The target is the bacterial endoribonuclease HigB.

Target sequence: MTIKSFASKKIKKFFETGQRGKISPQHARKLSHILDHIDAANDLIDVNFPGSNFHKLKGKLKDFYSIHVSGNWVVIFRFKNGNAYDIDYLDYH

Starting minibinder sequence: SAEAELAALLERMMRELADSPEARARFLEAFFGEHPEVAARFGRPIEELVEKEQFTRMLGRLRRNADEYAPYLGAIRRIFEEVRQ

Modelled complex:
């Protein structure tokens, strides 16, 4: 499993270059670990780690999975053909 | 700090090794040869990591975890200087 695309240019830059940019310092470490976990996973089940609250979203985001970062902030992504797509990082209620 | 020096070094490596798959390969072979425990953390063959996008992701991961990789600063700096020549 590898990350094939990002919906967020900010997260893409952070993942690929290590430049935090405008990402919260409080979230950056956990966000980094989550992204590496997704990019290194053997399959979707491996993304579900303790504290992740890993689950599939409903409604308008029904094609997305969610991983908790901190507070209301989550990483979301699509899973298809064994890979992760459209990685985004957002405040989700 | 060692973390700040590592981050600056990794930025230089991203720019200076971007157009040389040979230099990227030499770096990976030397660094992973000296530090197989680091190689194990990436879990990808050198042939894959030589590719520009994968190499960039590797350097990005080192930078995002600079506290963890600060002890490797001396080795990374020395090997980078060897391969850029």
């Amino acid at each position: 499993m590898t990350i094939k695309s990002f919906a967020s240019k900010k997260i893409k830059k952070f993942f690929e270059t290590g430049q935090r940019g405008k990402i919260s310092p409080q979230h950056a470490r956990k966000l980094s670990h989550i992204l590496d976990h997704i990019d290194a996973a053997n399959d979707l089940i491996d993304v579900n780690f303790p504290g992740s609250n890993f689950h599939k979203l409903k409604g308008k985001l029904k094609d997305f999975y969610s991983i908790h970062v901190s507070g209301n902030w989550v990483v979301i992504f699509r899973f298809k053909n064994g890979n992760a797509y459209d990685i985004d990082y957002l405040d989700y209620h | 700090s060692a973390e700040a020096e590592l981050a600056a070094l990794l930025e230089r490596m991203m720019r200076e090794l971007a157009d040389s798959p040979e230099a990227r390969a030499r770096f990976l072979e030397a660094f992973f040869g000296e530090h197989p425990e680091v190689a194990a953390r990436f879990g990808r063959p050198i042939e894959e990591l030589v590719e520009k996008e994968q190499f960039t992701r590797m350097l990005g991961r080192l930078r995002r975890n600079a506290d963890e990789y600060a002890p490797y600063l001396g080795a990374i700096r020395r090997i980078f200087e060897e391969v850029r020549q």

All complexes here were modelled, so both the structures and the binding outcomes are predictions rather than measurements.

The first candidate carried the binder mutation R57H, which was predicted to be strongly beneficial. In helix 5, Arg57 had hydrogen-bonded to the target's Thr2 and Ile3 backbone, rested against Phe15 and formed a salt bridge with Asp39. The more compact histidine nestled against Ile3, Phe15 and Asp39 and hydrogen-bonded to that aspartate, suggesting that a polar ring suited this partly hydrophobic spot. Binder Glu53 also gained a salt bridge to target Lys4. This candidate became the template, the running best on which further mutations were made.

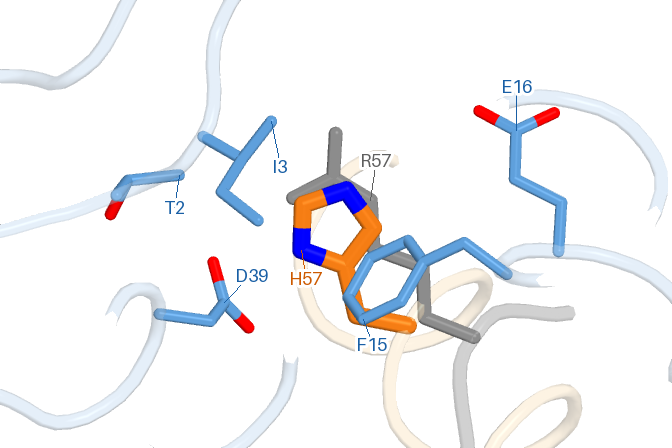
R57H beside target Thr2, Ile3, Phe15 and Asp39, with the old side chain in gray, the new one in orange and target residues in blue. These views use one predicted model apiece and draw its polar contacts as dashes; the text follows the consensus of the predictions, so the two can differ.

M14R+T56S was predicted to be strongly deleterious. In the template, Met14 in helix 1 only grazed target Glu16, while Thr56 in helix 5 leaned against it. The candidate could not be placed reliably on HigB, so there were no new contacts to interpret, and neither mutation could be blamed alone.

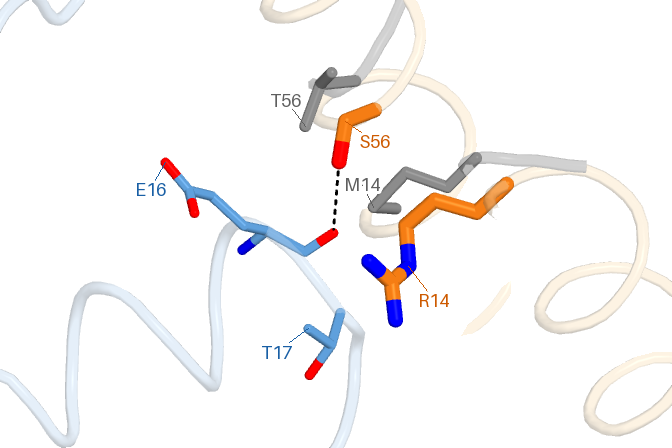
M14R+T56S with target Glu16 and Thr17.

Combining R44K+T56S was predicted to be deleterious. The binder's loop residue Arg44 had hydrogen-bonded to the backbones of target Met1 and Asp39. Lysine kept the Asp39 bond, added a salt bridge there and reached Thr2 instead of Met1. Ser56, lacking threonine's methyl group, made only faint contact with target Glu16, and binder Glu53 swapped target Lys4 for Lys12 while approaching the like-charged Glu16. Those helix 5 changes may have outweighed anything the lysine offered.

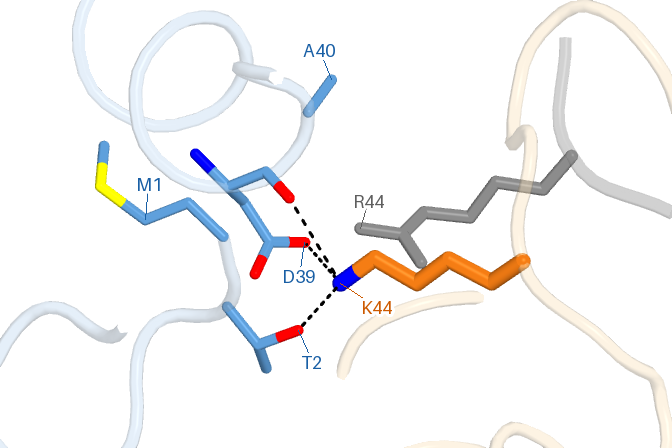
R44K with target Met1, Thr2, Asp39 and Ala40.

For M14R+R44K, the predicted effect was strongly beneficial. Arg14 merely brushed target Thr17, while Lys44 kept the backbone hydrogen bonds to target Met1 and Asp39 and added a bond to Thr2. These modest changes hardly explained so large a gain, and neither mutation was tested alone. Each had fared badly alongside T56S, which cast suspicion on the serine. Both were carried forward with R57H as the new template.

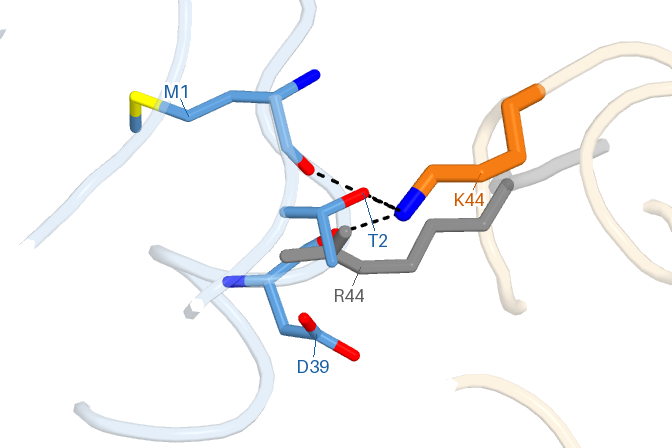
R44K near target Met1, Thr2 and Asp39, with the old binder superimposed on the new pose.

K44E+N65E was predicted to be highly deleterious relative to that template. Lys44 had donated hydrogen bonds to HigB, and Asn65, also in a binder loop, had lightly touched target Ser32 and Asp36. No dependable binding mode emerged. Placing glutamates near target Asp39 and Asp36 plausibly caused repulsion, though their effects could not be separated.

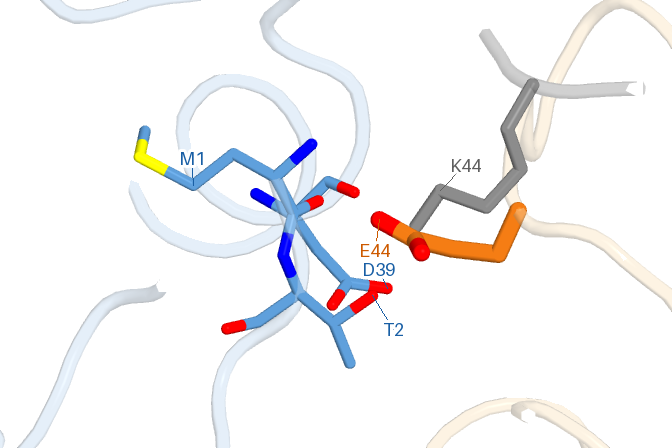
K44E overlaid on the template's pose, near target Met1, Thr2 and Asp39.

With T56M+R63L, the prediction was a strongly deleterious change. In helix 5, Thr56 had sat against target Glu16, and Arg63 against target Thr17 and Gly18. Both hydrophobic replacements only skimmed those residues, perhaps fitting this polar stretch poorly. Binder Glu53 also lost target Lys4, and binder His57 lost its packing against target Ile3.

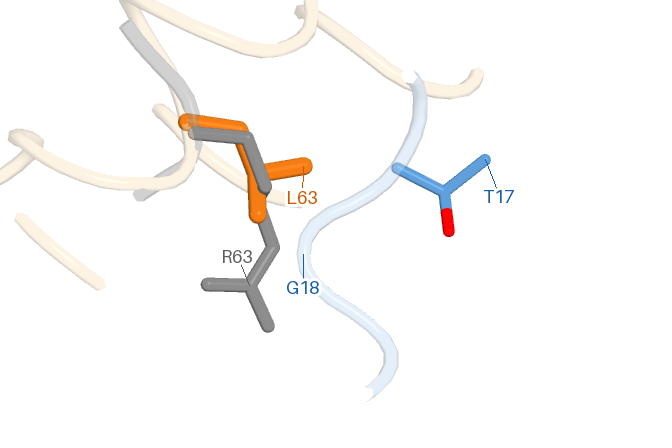
R63L with target Thr17 and Gly18.

The G60Y candidate was predicted to be deleterious. Gly60 had brought helix 5 close enough for a backbone-to-backbone hydrogen bond with target Glu16. Tyrosine lay against target Phe15 and Glu16, but that bond disappeared, as did the contact between binder Thr56 and Glu16. The bulky ring probably prevented the close approach that glycine allowed.

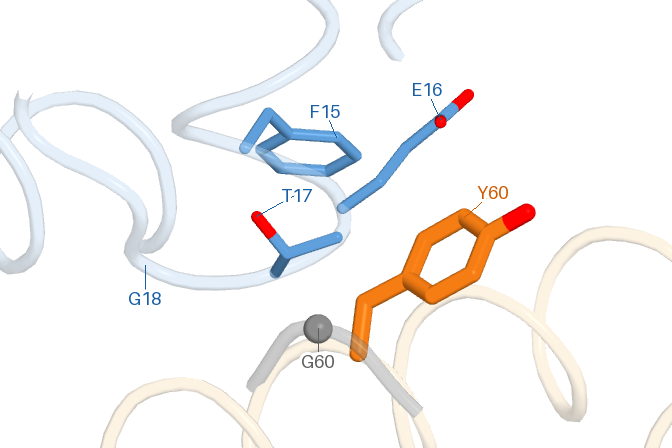
G60Y with target Phe15, Glu16, Thr17 and Gly18.

F42L had a strongly deleterious predicted effect. Phe42, in helix 3, made only glancing contact with target Asp39 and Ala40, and leucine made no consistent contact. The binder also lost the Glu53 salt bridge to target Lys4 and the packing of His57 against target Ile3, so the aromatic ring may have helped position helix 5.

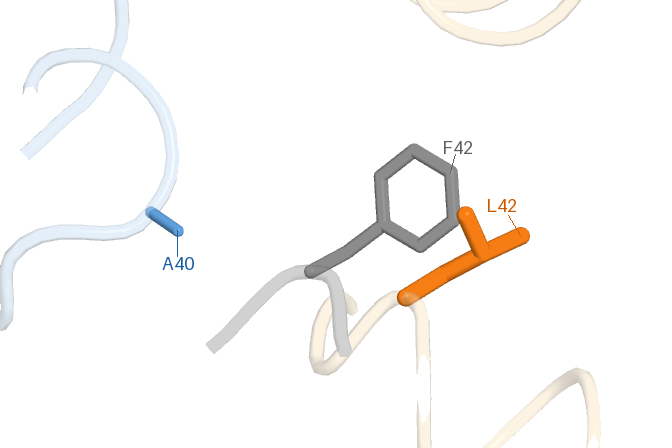
F42L beside target Ala40.

The reversion H57R was predicted to be strongly deleterious. Arginine regained its hydrogen bond to target Thr2 and salt bridge with Asp39, but gave up histidine's snug fit against Ile3 and Asp39. Binder Lys44 traded its hydrogen bonds for a salt bridge to that same aspartate. As in the first candidate, shape appeared to matter more than positive charge at position 57.

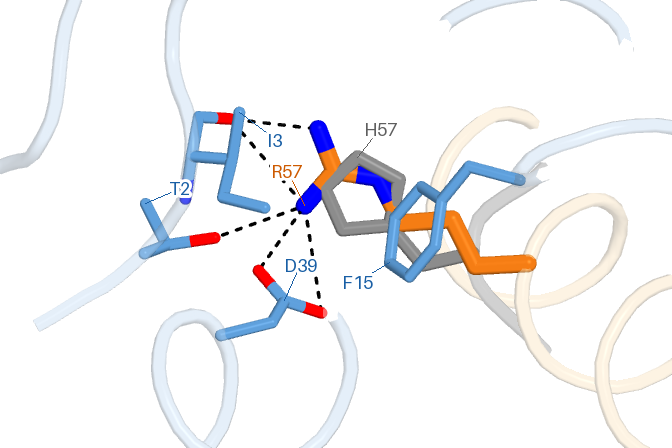
H57R with target Thr2, Ile3, Phe15 and Asp39.

R41A came out as deleterious in the prediction. Arg41, in helix 3, had just reached target Ala40, whereas alanine had no lasting contact with HigB. That small local loss explained little. As with F42L, binder Glu53 lost target Lys4 and binder His57 stopped packing against target Ile3, suggesting an indirect effect.

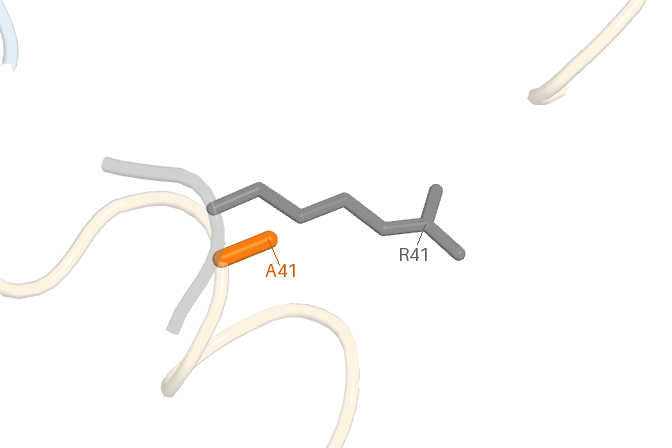
R41A, with no target residue near enough to be drawn.

K44P was predicted to be severely deleterious. Proline cannot donate hydrogen bonds, and the loop position lost its links to target Met1, Thr2 and Asp39 without forming others. Its ring may also have distorted the loop. A new hydrogen bond from binder Gln54 to target Thr2 evidently did not compensate.

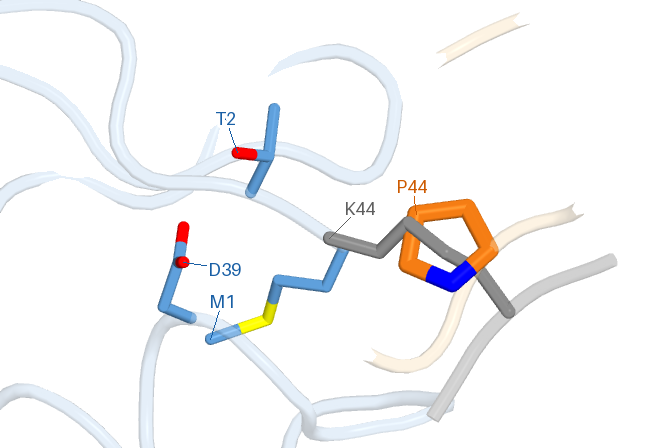
K44P with target Met1, Thr2 and Asp39.

For R61W, the prediction was strongly deleterious. Arg61, in helix 5, had lain against target Asp36 and formed a salt bridge with it. The tryptophan candidate had no trustworthy placement on HigB, plausibly because a bulky neutral ring could not replace that charge pairing.

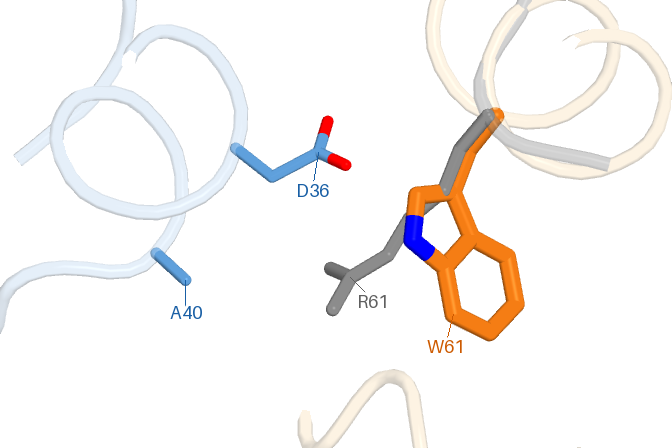
R61W with target Asp36 and Ala40.

E11H was predicted to be highly deleterious. Glu11, in helix 1, had only brushed target Gln19, and histidine held no steady contact. Binder Arg14 and Lys44 gained salt bridges to target Glu16 and Asp39, respectively, while binder Glu53 lost its bridge to target Lys4. The contacts at position 11 did not account for the size of the drop.

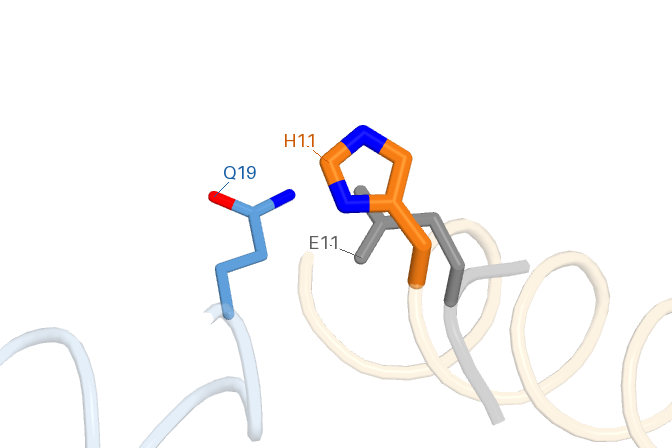
E11H beside target Gln19.

R63S was predicted to be essentially neutral. Serine kept the helix 5 contact with target Thr17 but not with Gly18, suggesting that arginine's length and charge were dispensable here. Binder Lys44 also lost its hydrogen bonds to target Met1 and Thr2, while binder Gln54 picked up Thr2. With no clear gain, the template stayed unchanged.

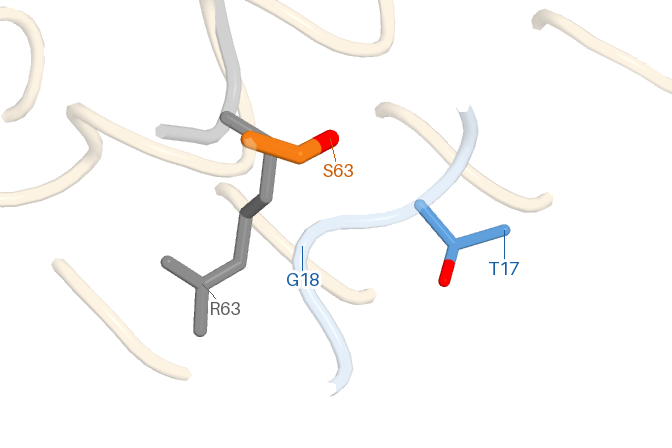
R63S with target Thr17 and Gly18.

Together, F42M+R64W were predicted to be strongly deleterious. Arg64, in helix 5, had stretched along target Phe14, Phe15 and Gly18, hydrogen-bonded to the Phe15 backbone and Ser32, and formed a salt bridge with Asp36. No reliable complex was obtained. Tryptophan was unlikely to reproduce that polar network, but replacing the binder's Phe42 had already been costly once and could have contributed.

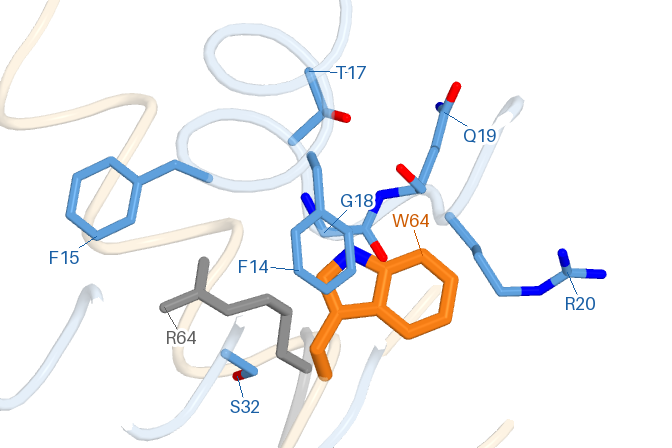
R64W overlaid on the template's pose, near target Phe14, Phe15, Gly18 and Ser32.

L59G+R64E gave a strongly deleterious prediction, and its position on HigB was uncertain. Glutamate at 64 would have put a negative charge where arginine had paired with target Asp36. Binder Leu59 had scarcely contacted target Glu16, but glycine there could have destabilized helix 5, so either mutation might have done the damage.

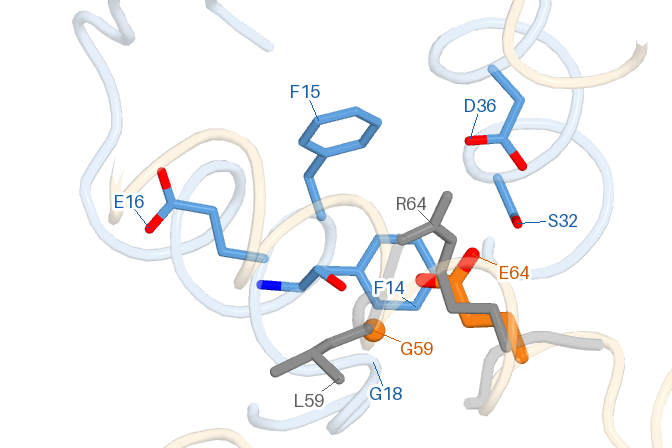
L59G+R64E overlaid on the template's pose, near target Phe14, Phe15, Glu16, Ser32 and Asp36.

K44E+R64D was predicted to be severely deleterious. It replaced positively charged hydrogen-bond donors with acids near target Asp39 and Asp36. The candidate found no convincing binding mode, consistent with lost hydrogen bonds and charge repulsion, although each mutation's share remained unknown.

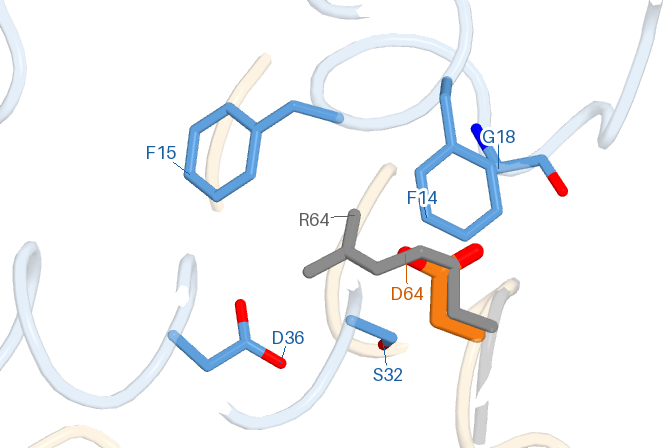
R64D overlaid on the template's pose, near target Phe14, Phe15, Gly18, Ser32 and Asp36.

The best design overall was the template carrying M14R+R44K+R57H. Its interface was modelled with confidence, and the combined mutations were predicted to be strongly beneficial relative to the start.

Final sequence: SAEAELAALLERMRRELADSPEARARFLEAFFGEHPEVAARFGKPIEELVEKEQFTHMLGRLRRNADEYAPYLGAIRRIFEEVRQ

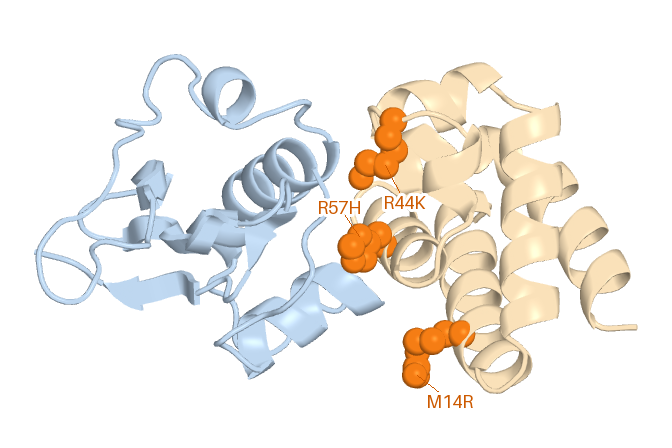
The whole final complex, with HigB in pale blue, the binder in pale orange and the side chains changed by M14R+R44K+R57H as orange spheres.

Against this face of HigB, the predictions favored an interface carried mainly by binder helix 5. They preferred histidine to arginine at 57, where the ring fitted against target Ile3 and Phe15 and hydrogen-bonded to Asp39. They also favored binder arginines at 61 and 64 to pair with target Asp36, with Arg64 additionally covering target Phe14 and Phe15. Binder Gly60 and Thr56 suited the close approach to target Glu16, and an acid at 53 paired with target Lys4, a bridge lost in several deleterious candidates. Position 63 accepted either arginine or serine.

Outside that helix, the predictions favored a positive hydrogen-bond donor at binder position 44 to reach the target's Asp39 backbone, with lysine doing best when accompanied by Arg14. They also favored keeping binder Glu11, Arg41 and Phe42, despite their slight contact with HigB. The binder changes to avoid were bulk at 60, tryptophan at 61 and proline at 44, along with, on the evidence of paired mutations only, replacing Thr56 or Arg64 and placing acids opposite the target's Asp36 and Asp39.